# Fitting a nanobody to a charged patch on 4a-hydroxytetrahydrobiopterin dehydratase

Charged side chains are comfortable in water, so a binder that covers them has to replace the hydrogen bonds it takes away. That is the problem posed by this site on 4a-hydroxytetrahydrobiopterin dehydratase from Alphaproteobacteria, where acids, bases and histidines crowd together. Every structure and outcome here is a computed prediction, with no measured affinity behind it.

The target: MAIAGWREENNAYVRDFKFADFSEAFAFLTRVAMLCEAHDHHAEITNIYNRVTLRLTTHDNGGISQRDEKLGNAINLLI

The starting nanobody: EVQLQESGGGLVQAGGSLRLSCAASGRTDRIKWMGWFRQAPGKEREFVAEISLRNGITYYADSVKGRFTISRDNAKNTVYLQMNSLKPEDTAVYYCAADIDGGGRYDYWGQGTQVTVSS

Co-folded model of the target and the binder:
Amino acid sequence: MAIAGWREENNAYVRDFKFADFSEAFAFLTRVAMLCEAHDHHAEITNIYNRVTLRLTTHDNGGISQRDEKLGNAINLLI
Amino acid sequence: EVQLQESGGGLVQAGGSLRLSCAASGRTDRIKWMGWFRQAPGKEREFVAEISLRNGITYYADSVKGRFTISRDNAKNTVYLQMNSLKPEDTAVYYCAADIDGGGRYDYWGQGTQVTVSS
Repeated sequence: MAIAGWREENNAYVRDFKFADFSEAFAFLTRVAMLCEAHDHHAEITNIYNRVTLRLTTHDNGGISQRDEKLGNAINLLI
Repeated sequence: EVQLQESGGGLVQAGGSLRLSCAASGRTDRIKWMGWFRQAPGKEREFVAEISLRNGITYYADSVKGRFTISRDNAKNTVYLQMNSLKPEDTAVYYCAADIDGGGRYDYWGQGTQVTVSS
């Protein structure tokens, strides 16, 4: 399975984002949080100033990827 | 602590139907998703279907779309797998699993129930 713009890394799909400043990065994260709630699924979030890394886990059983795909595609639409 | 108990497996002819049930007990308030997996002899366990207990979103493996339906009864802490148009390739031990954190990691598993589809 693949999500456009995301790379596979250590059993997860990972994407890095860069914004003009912290406030734009945090606004993006607020929208990501709303999507996580709507999808009943969440990403690991790392944010330092204007940079965000999102990590969607595809865990031990290998077959649980549609949640990640749907959430990742929705997040892609925010940018 | 969460415990899961599957039931409803059995022997059925190709083209037939079965309904599996999975009753959850223990800290069921923590469960966010429940799913069904299956494992045929000599093969790796594979995803079949899953459902969010909060909002009812469902996902299915391509191999079962249109034939299998996952559903929930939150009042009974139970999920079901309705399996229609069964094929010999569906023969497997079916496992129920629970995802507590919503991240796609299934930490709790049932003991499994055998489904055998004869031609």

Numbering runs sequentially along each chain, without an antibody scheme. At the outset, the nanobody's Trp33, Ser52 and Arg54 gather around the target's Asp40, while its Glu50 and Asp99 pair with the target's Arg67. Mutations are always in the nanobody, and each variant is compared with the parent, the best design up to that point.

## Tyr59→Arg, Asp101→Glu and Tyr106→Phe

Together these mutations are predicted to be strongly deleterious. In the parent, Tyr59 of CDR2 lies against the target's Gln66, Arg67 and Lys70, an awkward place for another positive charge. In CDR3, Phe106 lacks the hydroxyl that could bond to Arg67, while Asp101 only grazes the target's His42. The variant has no reliable pose in which to test these explanations.

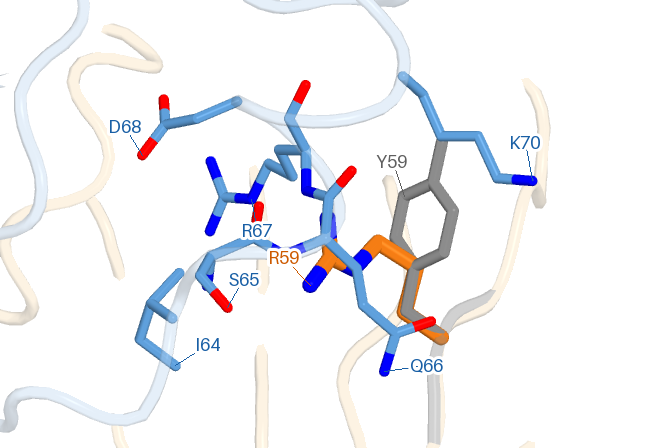
Tyr59→Arg near the target's Gln66, Arg67 and Lys70, with the variant laid onto the parent's pose; the old side chain is gray, the new one orange and the target's residues blue. Each close-up shows one of several predicted models, with close polar atoms joined by dashes; some don't hold up in repeat predictions, and the text doesn't count them.

## Arg54→Ile, Ile57→Tyr and Gly103→Ser

This set is predicted to weaken binding. Isoleucine cannot replace Arg54's salt bridge to the target's Asp40 or its hydrogen bond to the Glu37 backbone. The other mutations add bulk where Ile57 meets the target's His39 and where Gly103 skims His41 and His42. The variant's placement is uncertain.

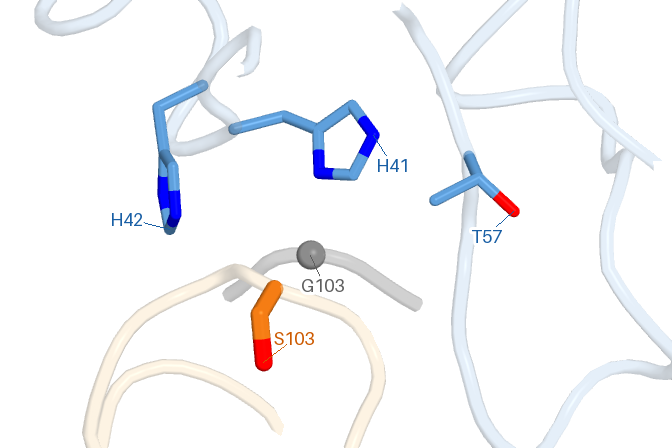
Gly103→Ser with the target's His41, His42 and Thr57.

## Trp33→Leu, Arg54→Lys and Gly102→Gln

The combination is predicted to weaken binding severely, and no dependable pose emerges. Trp33 of CDR1 touches the target's Asp40 and Arg67 and hydrogen-bonds to the Asp40 backbone, which a leucine side chain cannot do. Lys54 keeps its charge but has fewer hydrogen-bond donors. Glutamine may crowd the spot where Gly102's backbone bonds to the target's His41 and Arg67.

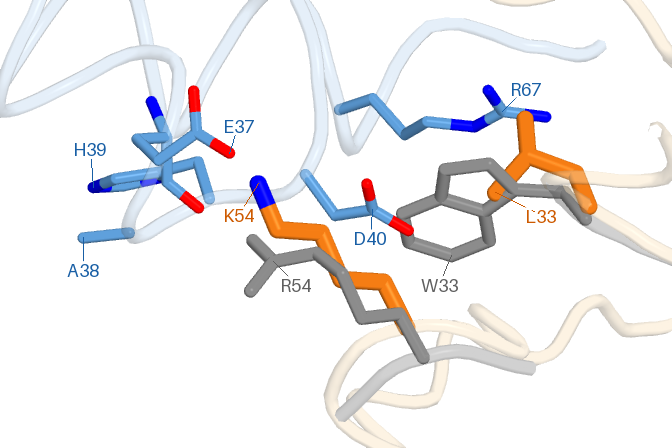
Arg54→Lys and Trp33→Leu near the target's Glu37, Asp40 and Arg67, with the variant laid onto the parent's pose.

## Asp99→Tyr

On its own, Asp99→Tyr is predicted to be strongly deleterious. This CDR3 aspartate forms a salt bridge with the target's Arg67, and the variant cannot be placed with confidence. The likely cost is the lost charge, the added bulk of a ring, or both.

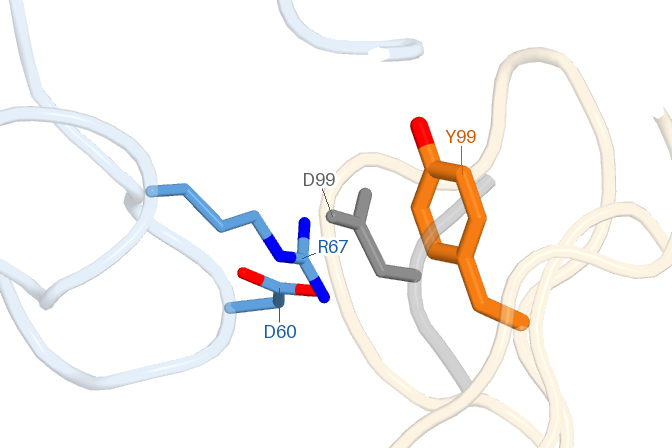
Asp99→Tyr with the target's Asp60 and Arg67.

## Ser52→Lys, Arg54→Lys, Gly104→Pro and Tyr106→His

These four are predicted to be deleterious, and the pose is unresolved. Lysines might seem to suit the target's Asp40, but Ser52 already hydrogen-bonds to it at close range and Arg54 already supplies a charge. Proline restricts CDR3 where Gly104 brushes the target, and His106 replaces a partner of the target's Arg67.

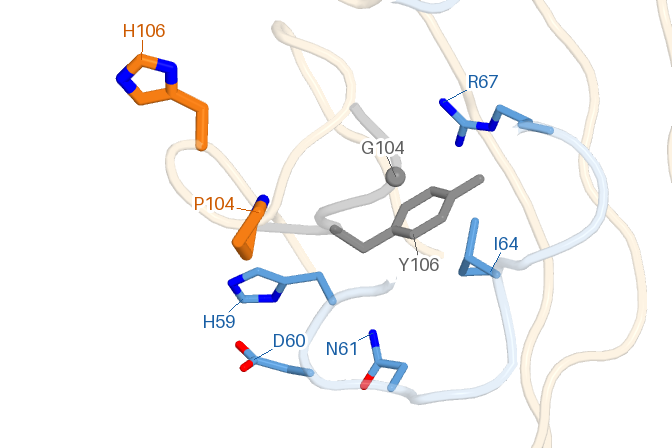
Gly104→Pro and Tyr106→His near the target's His59, Asp60 and Arg67, with the variant laid onto the parent's pose.

## Lys32→Arg

This CDR1 mutation is predicted to be neutral. Lys32 hardly reaches the target's Asp40, whereas arginine forms a salt bridge with it. Meanwhile, Arg54 loses its hydrogen bond to the target's Glu37 backbone, so gain and loss may cancel. The parent stays unchanged.

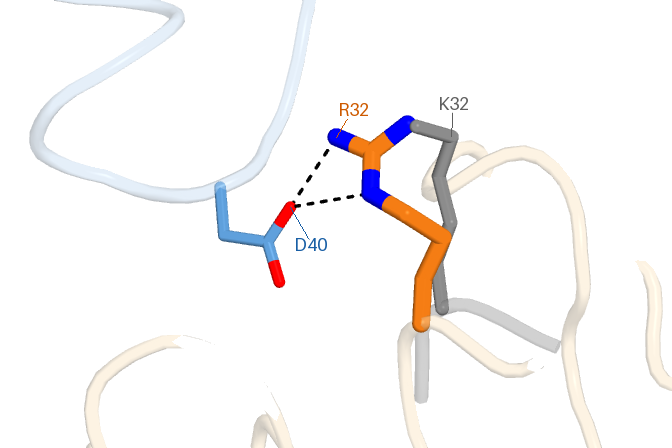
Lys32→Arg with the target's Asp40.

## Glu50→Tyr, Ser52→Tyr and Arg105→Leu

Binding is predicted to weaken sharply with this trio, which yields no trustworthy pose. Large rings replace two close polar partners in CDR2: Glu50, paired with the target's Arg67, and Ser52, bonded to Asp40. Arg105 has only a faint contact to lose, with the target's His59.

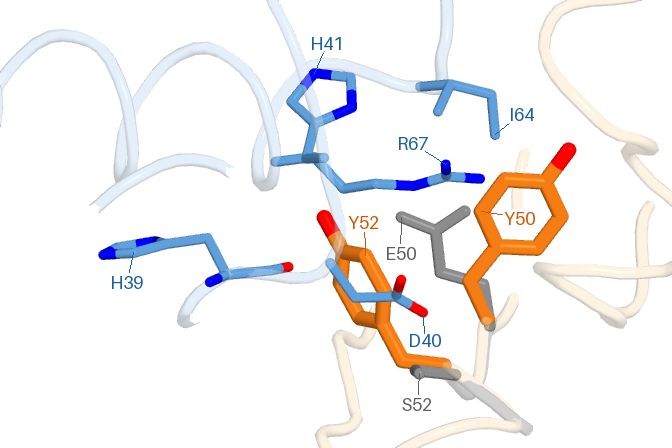
Glu50→Tyr and Ser52→Tyr near the target's Asp40 and Arg67, with the variant laid onto the parent's pose.

## Lys32→Arg, Gly102→Ala, Tyr106→His and Asp107→Tyr

The four mutations are predicted to strengthen binding, and this variant becomes the parent. Arg32 again pairs with the target's Asp40, and Ala102 preserves the backbone bonds to His41 and Arg67. His106 makes no lasting contact, but Tyr107 takes over the hydrogen bond to Arg67 and rests against the target's His59.

Nearby, Gly104 gains a backbone bond with the target's Thr58, and Arg105 meets Asp60. Since Arg32 alone is neutral, the CDR3 changes probably contribute, though none is isolated.

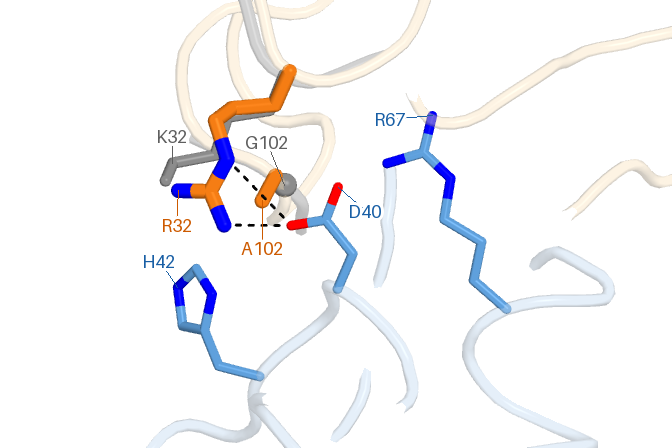
Gly102→Ala and Lys32→Arg with the target's Asp40, His42 and Arg67.

## Asn55→Thr

This single CDR2 mutation is predicted to be beneficial and is carried forward. Asn55 hydrogen-bonds to the backbone of the target's Ala38, while threonine only brushes Ala38 and Asp40. Arg54's packing against Asp40 and the recently gained contacts of Gly104 and Arg105 also disappear. These losses do not explain the improvement.

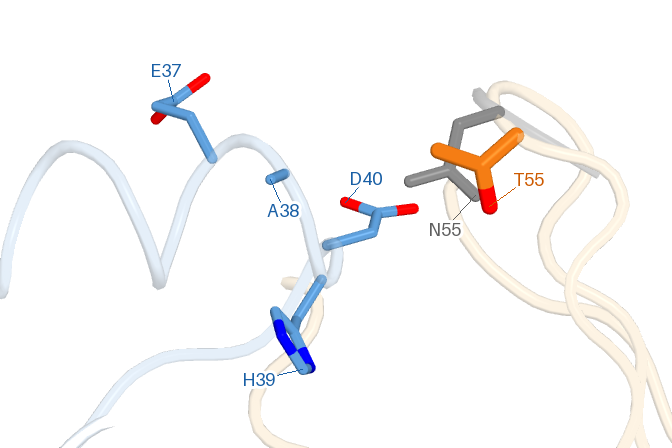
Asn55→Thr with the target's Glu37, Ala38, His39 and Asp40.

## Arg32→Asn, Tyr59→Asp and Tyr107→Leu

This variant is predicted to weaken binding greatly. Asp59 gains a salt bridge with the target's Lys70 but gives up tyrosine's contact with Gln66 and Arg67. Asn32 loses the salt bridge to the target's Asp40, and Leu107 loses hydrogen bonds to Asp60 and Arg67. The nanobody shifts, and the backbone of its framework Tyr60 lets go of Gln66. The new contacts apparently fail to compensate.

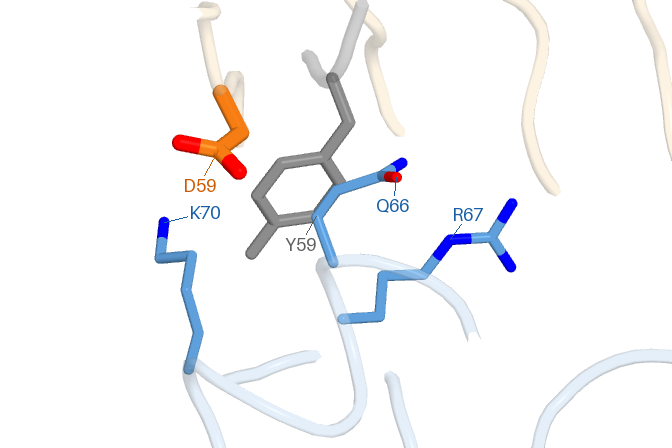
Tyr59→Asp with the target's Gln66, Arg67 and Lys70.

## Thr55→Ser, Tyr59→Glu and Tyr107→Asn

The predicted effect is strongly deleterious, with no credible pose. Serine trims a residue that touches the target only lightly. The other mutations remove rings, one spanning the target's Gln66, Arg67 and Lys70 and the other meeting Asp60 and Arg67. Glutamate suits the nearby positive charges but may be a poor substitute for tyrosine's broad face.

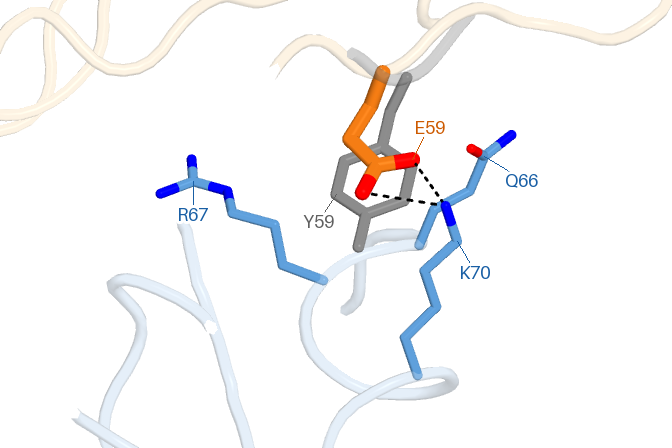
Tyr59→Glu with the target's Gln66, Arg67 and Lys70.

## Arg32→Gly, Arg54→Ser, Gly103→Ala and Gly104→Trp

Taken together, these are predicted to be deleterious. In this parent, Gly103 and Gly104 bond backbone to backbone with the target's His59 and Asp60. Both links vanish, perhaps because they need glycine's flexibility, although Trp104 settles against the target's Thr57 and His59. Gly32 loses the salt bridge to Asp40, Ser54 trades the Glu37 backbone for Asp40, and Tyr107 releases Arg67.

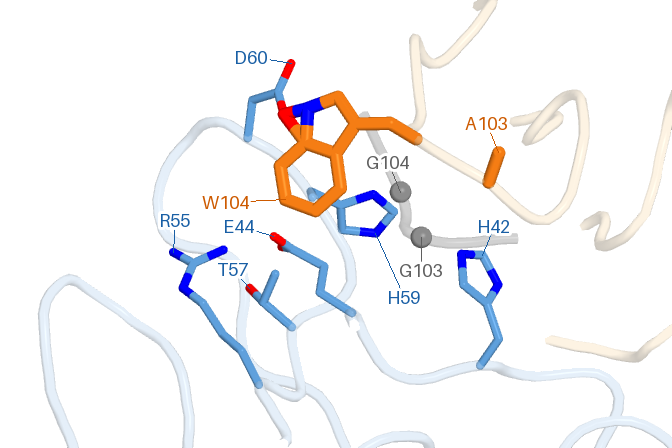
Gly104→Trp and Gly103→Ala near the target's Thr57, His59 and Asp60, with the parent laid onto the new pose.

## Ile57→Val, Tyr59→Ile and Gly104→Arg

These mutations are predicted to weaken binding markedly. Ile59 still touches the target's Gln66, Arg67 and Lys70, but the shorter Val57 only skims His39, and Arg104 loses the backbone bond with Asp60. The pose shifts and Tyr60 again releases the target's Gln66. Keeping the same neighbours at position 59 does not ensure the same fit.

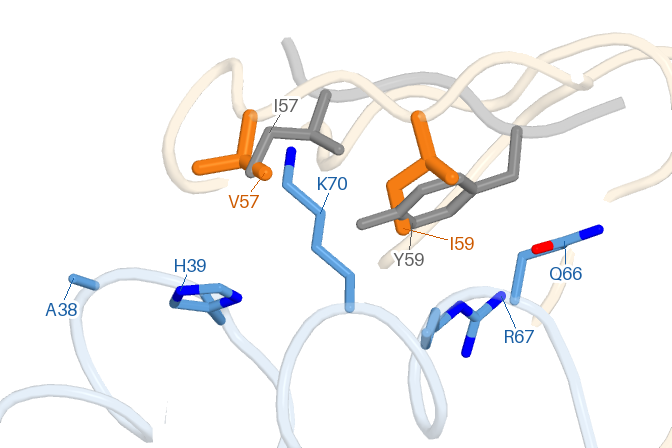
Tyr59→Ile and Ile57→Val with the target's His39, Gln66, Arg67 and Lys70.

## Ile57→Asn

Even alone, Ile57→Asn is predicted to be strongly deleterious. Isoleucine sits against the target's His39, whereas asparagine makes only glancing contact with it and Ala38. Arg54 regains its packing against Asp40, to no avail. This suggests that a well-fitted nonpolar side chain matters here, even within such a polar site.

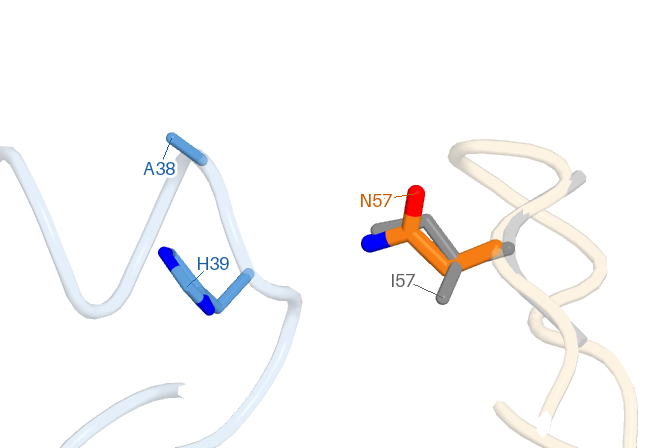
Ile57→Asn with the target's Ala38 and His39.

## Arg30→Ile, Met34→Val and Tyr107→Asp

The trio is predicted to be beneficial, giving a new parent. Positions 30 and 34 in CDR1 make no steady contact with the target before or after. Restoring Asp107 gives up tyrosine's bonds to the target's Asp60 and Arg67, but His106 now hydrogen-bonds to Asp60 through both backbone and side chain. That exchange may help, as might changes within the nanobody, but the effects cannot be separated.

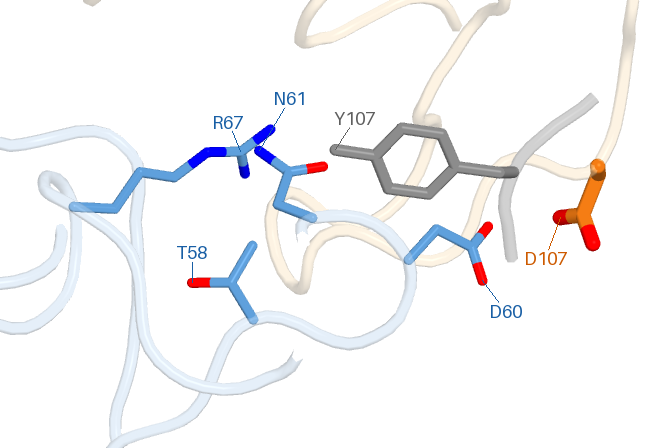
Tyr107→Asp with the target's Thr58, Asp60, Asn61 and Arg67.

## Arg32→Ser, Arg54→Met, Tyr59→Thr and Arg105→Asn

This group is predicted to weaken binding substantially. Ser32 and Met54 give up the salt bridges to the target's Asp40, and Met54 also loses Glu37, leaving this acidic patch without either arginine. Thr59 reaches the target's Gln66 and Arg67 but no longer Lys70. Asn105 keeps the contact with His59, making it a less likely cause.

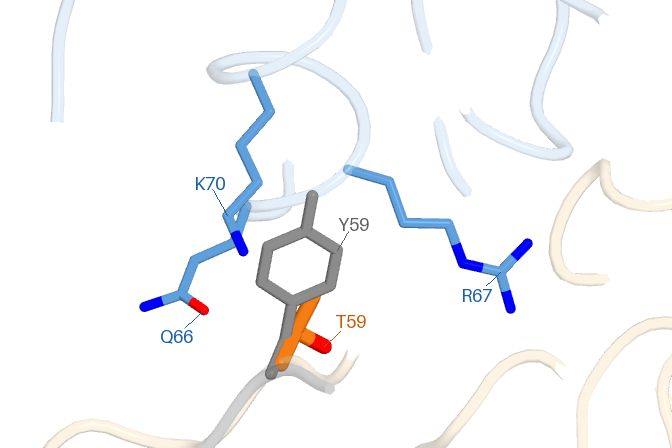
Tyr59→Thr with the target's Gln66, Arg67 and Lys70.

## Glu50→Trp, Arg54→Gln, Thr55→Asp and His106→Lys

A strongly deleterious effect is predicted, and the nanobody docks differently. Position 50 leaves the target's Asn61 and Arg67 for Lys18 and Phe19, while Gln54 and Lys106 have no steady partners. Asp55 pairs with the target's Arg7 but sits near the like-charged Asp16. These new contacts probably reflect the loss of the original anchors more than a useful alternative site.

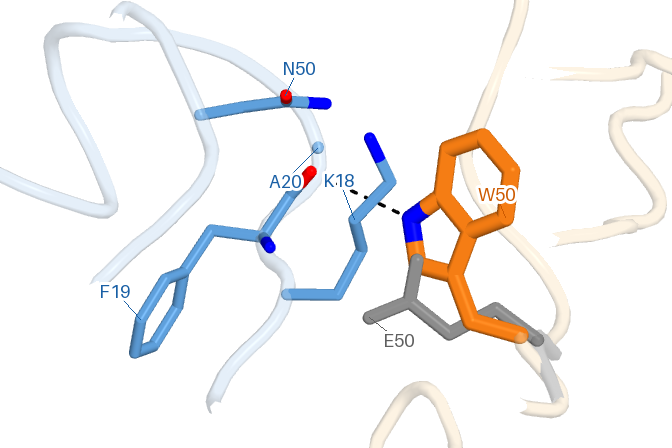
Glu50→Trp near the target's Lys18 and Phe19, with the parent laid onto the new pose.

## Ser52→Arg, Tyr59→Glu, Ala102→Asn and His106→Gln

These mutations are predicted to weaken binding drastically, leaving the pose uncertain. Arg52 and Asn102 enlarge small residues that sit against the target's Asp40. Glu59 removes the ring beside Gln66, Arg67 and Lys70, and Gln106 alters a partner of the target's Asp60. Complementary charges may count for little if the side chains do not fit.

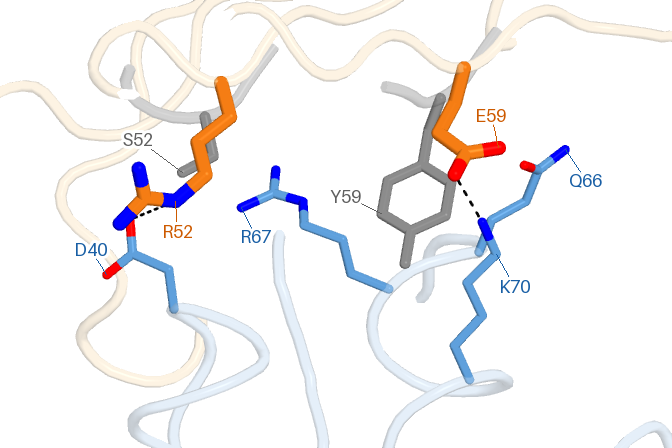
Tyr59→Glu and Ser52→Arg with the target's Asp40, Gln66, Arg67 and Lys70.

## The resulting design

The best design overall: EVQLQESGGGLVQAGGSLRLSCAASGRTDIIRWVGWFRQAPGKEREFVAEISLRTGITYYADSVKGRFTISRDNAKNTVYLQMNSLKPEDTAVYYCAADIDAGGRHDYWGQGTQVTVSS

It carries Arg30→Ile, Lys32→Arg, Met34→Val, Asn55→Thr, Gly102→Ala and Tyr106→His, with position 107 back at aspartate. It is predicted to bind far more strongly than the starting nanobody, and its interface is modelled with confidence.

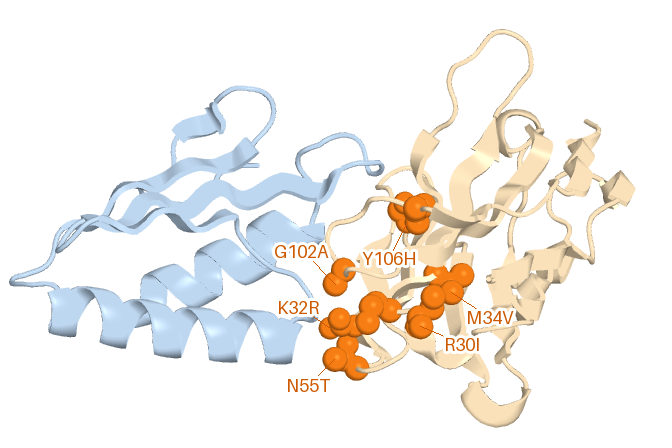
The final complex, with the target pale blue, the nanobody pale orange and the side chains that differ from the start shown as orange spheres.

## What this target wants from a binder

The predictions favor surrounding the target's Asp40 with a small hydrogen-bonding Ser52, the ring of Trp33 and the positive charge of Arg54, which also reaches Glu37. Arg32 joins them, though it is neutral alone. The target's Arg67 is best met by acids at binder positions 50 and 99, and its His39 by isoleucine at 57. Single mutations support Asp99 and Ile57 most directly, and also favor threonine over asparagine at 55.

The remaining preferences rest on combined mutations. Tyr59 covers the target's Gln66, Arg67 and Lys70, and every variant that replaces it fares far worse. In CDR3, the predictions favor a small residue at 102 and glycines at 103 and 104, letting the backbone bond to the target, with His106 engaging the target's Asp60.

They disfavor bulk at binder positions 50, 52 and 99, a polar replacement such as asparagine at 57, and trading a fitted contact for a charge that merely looks complementary.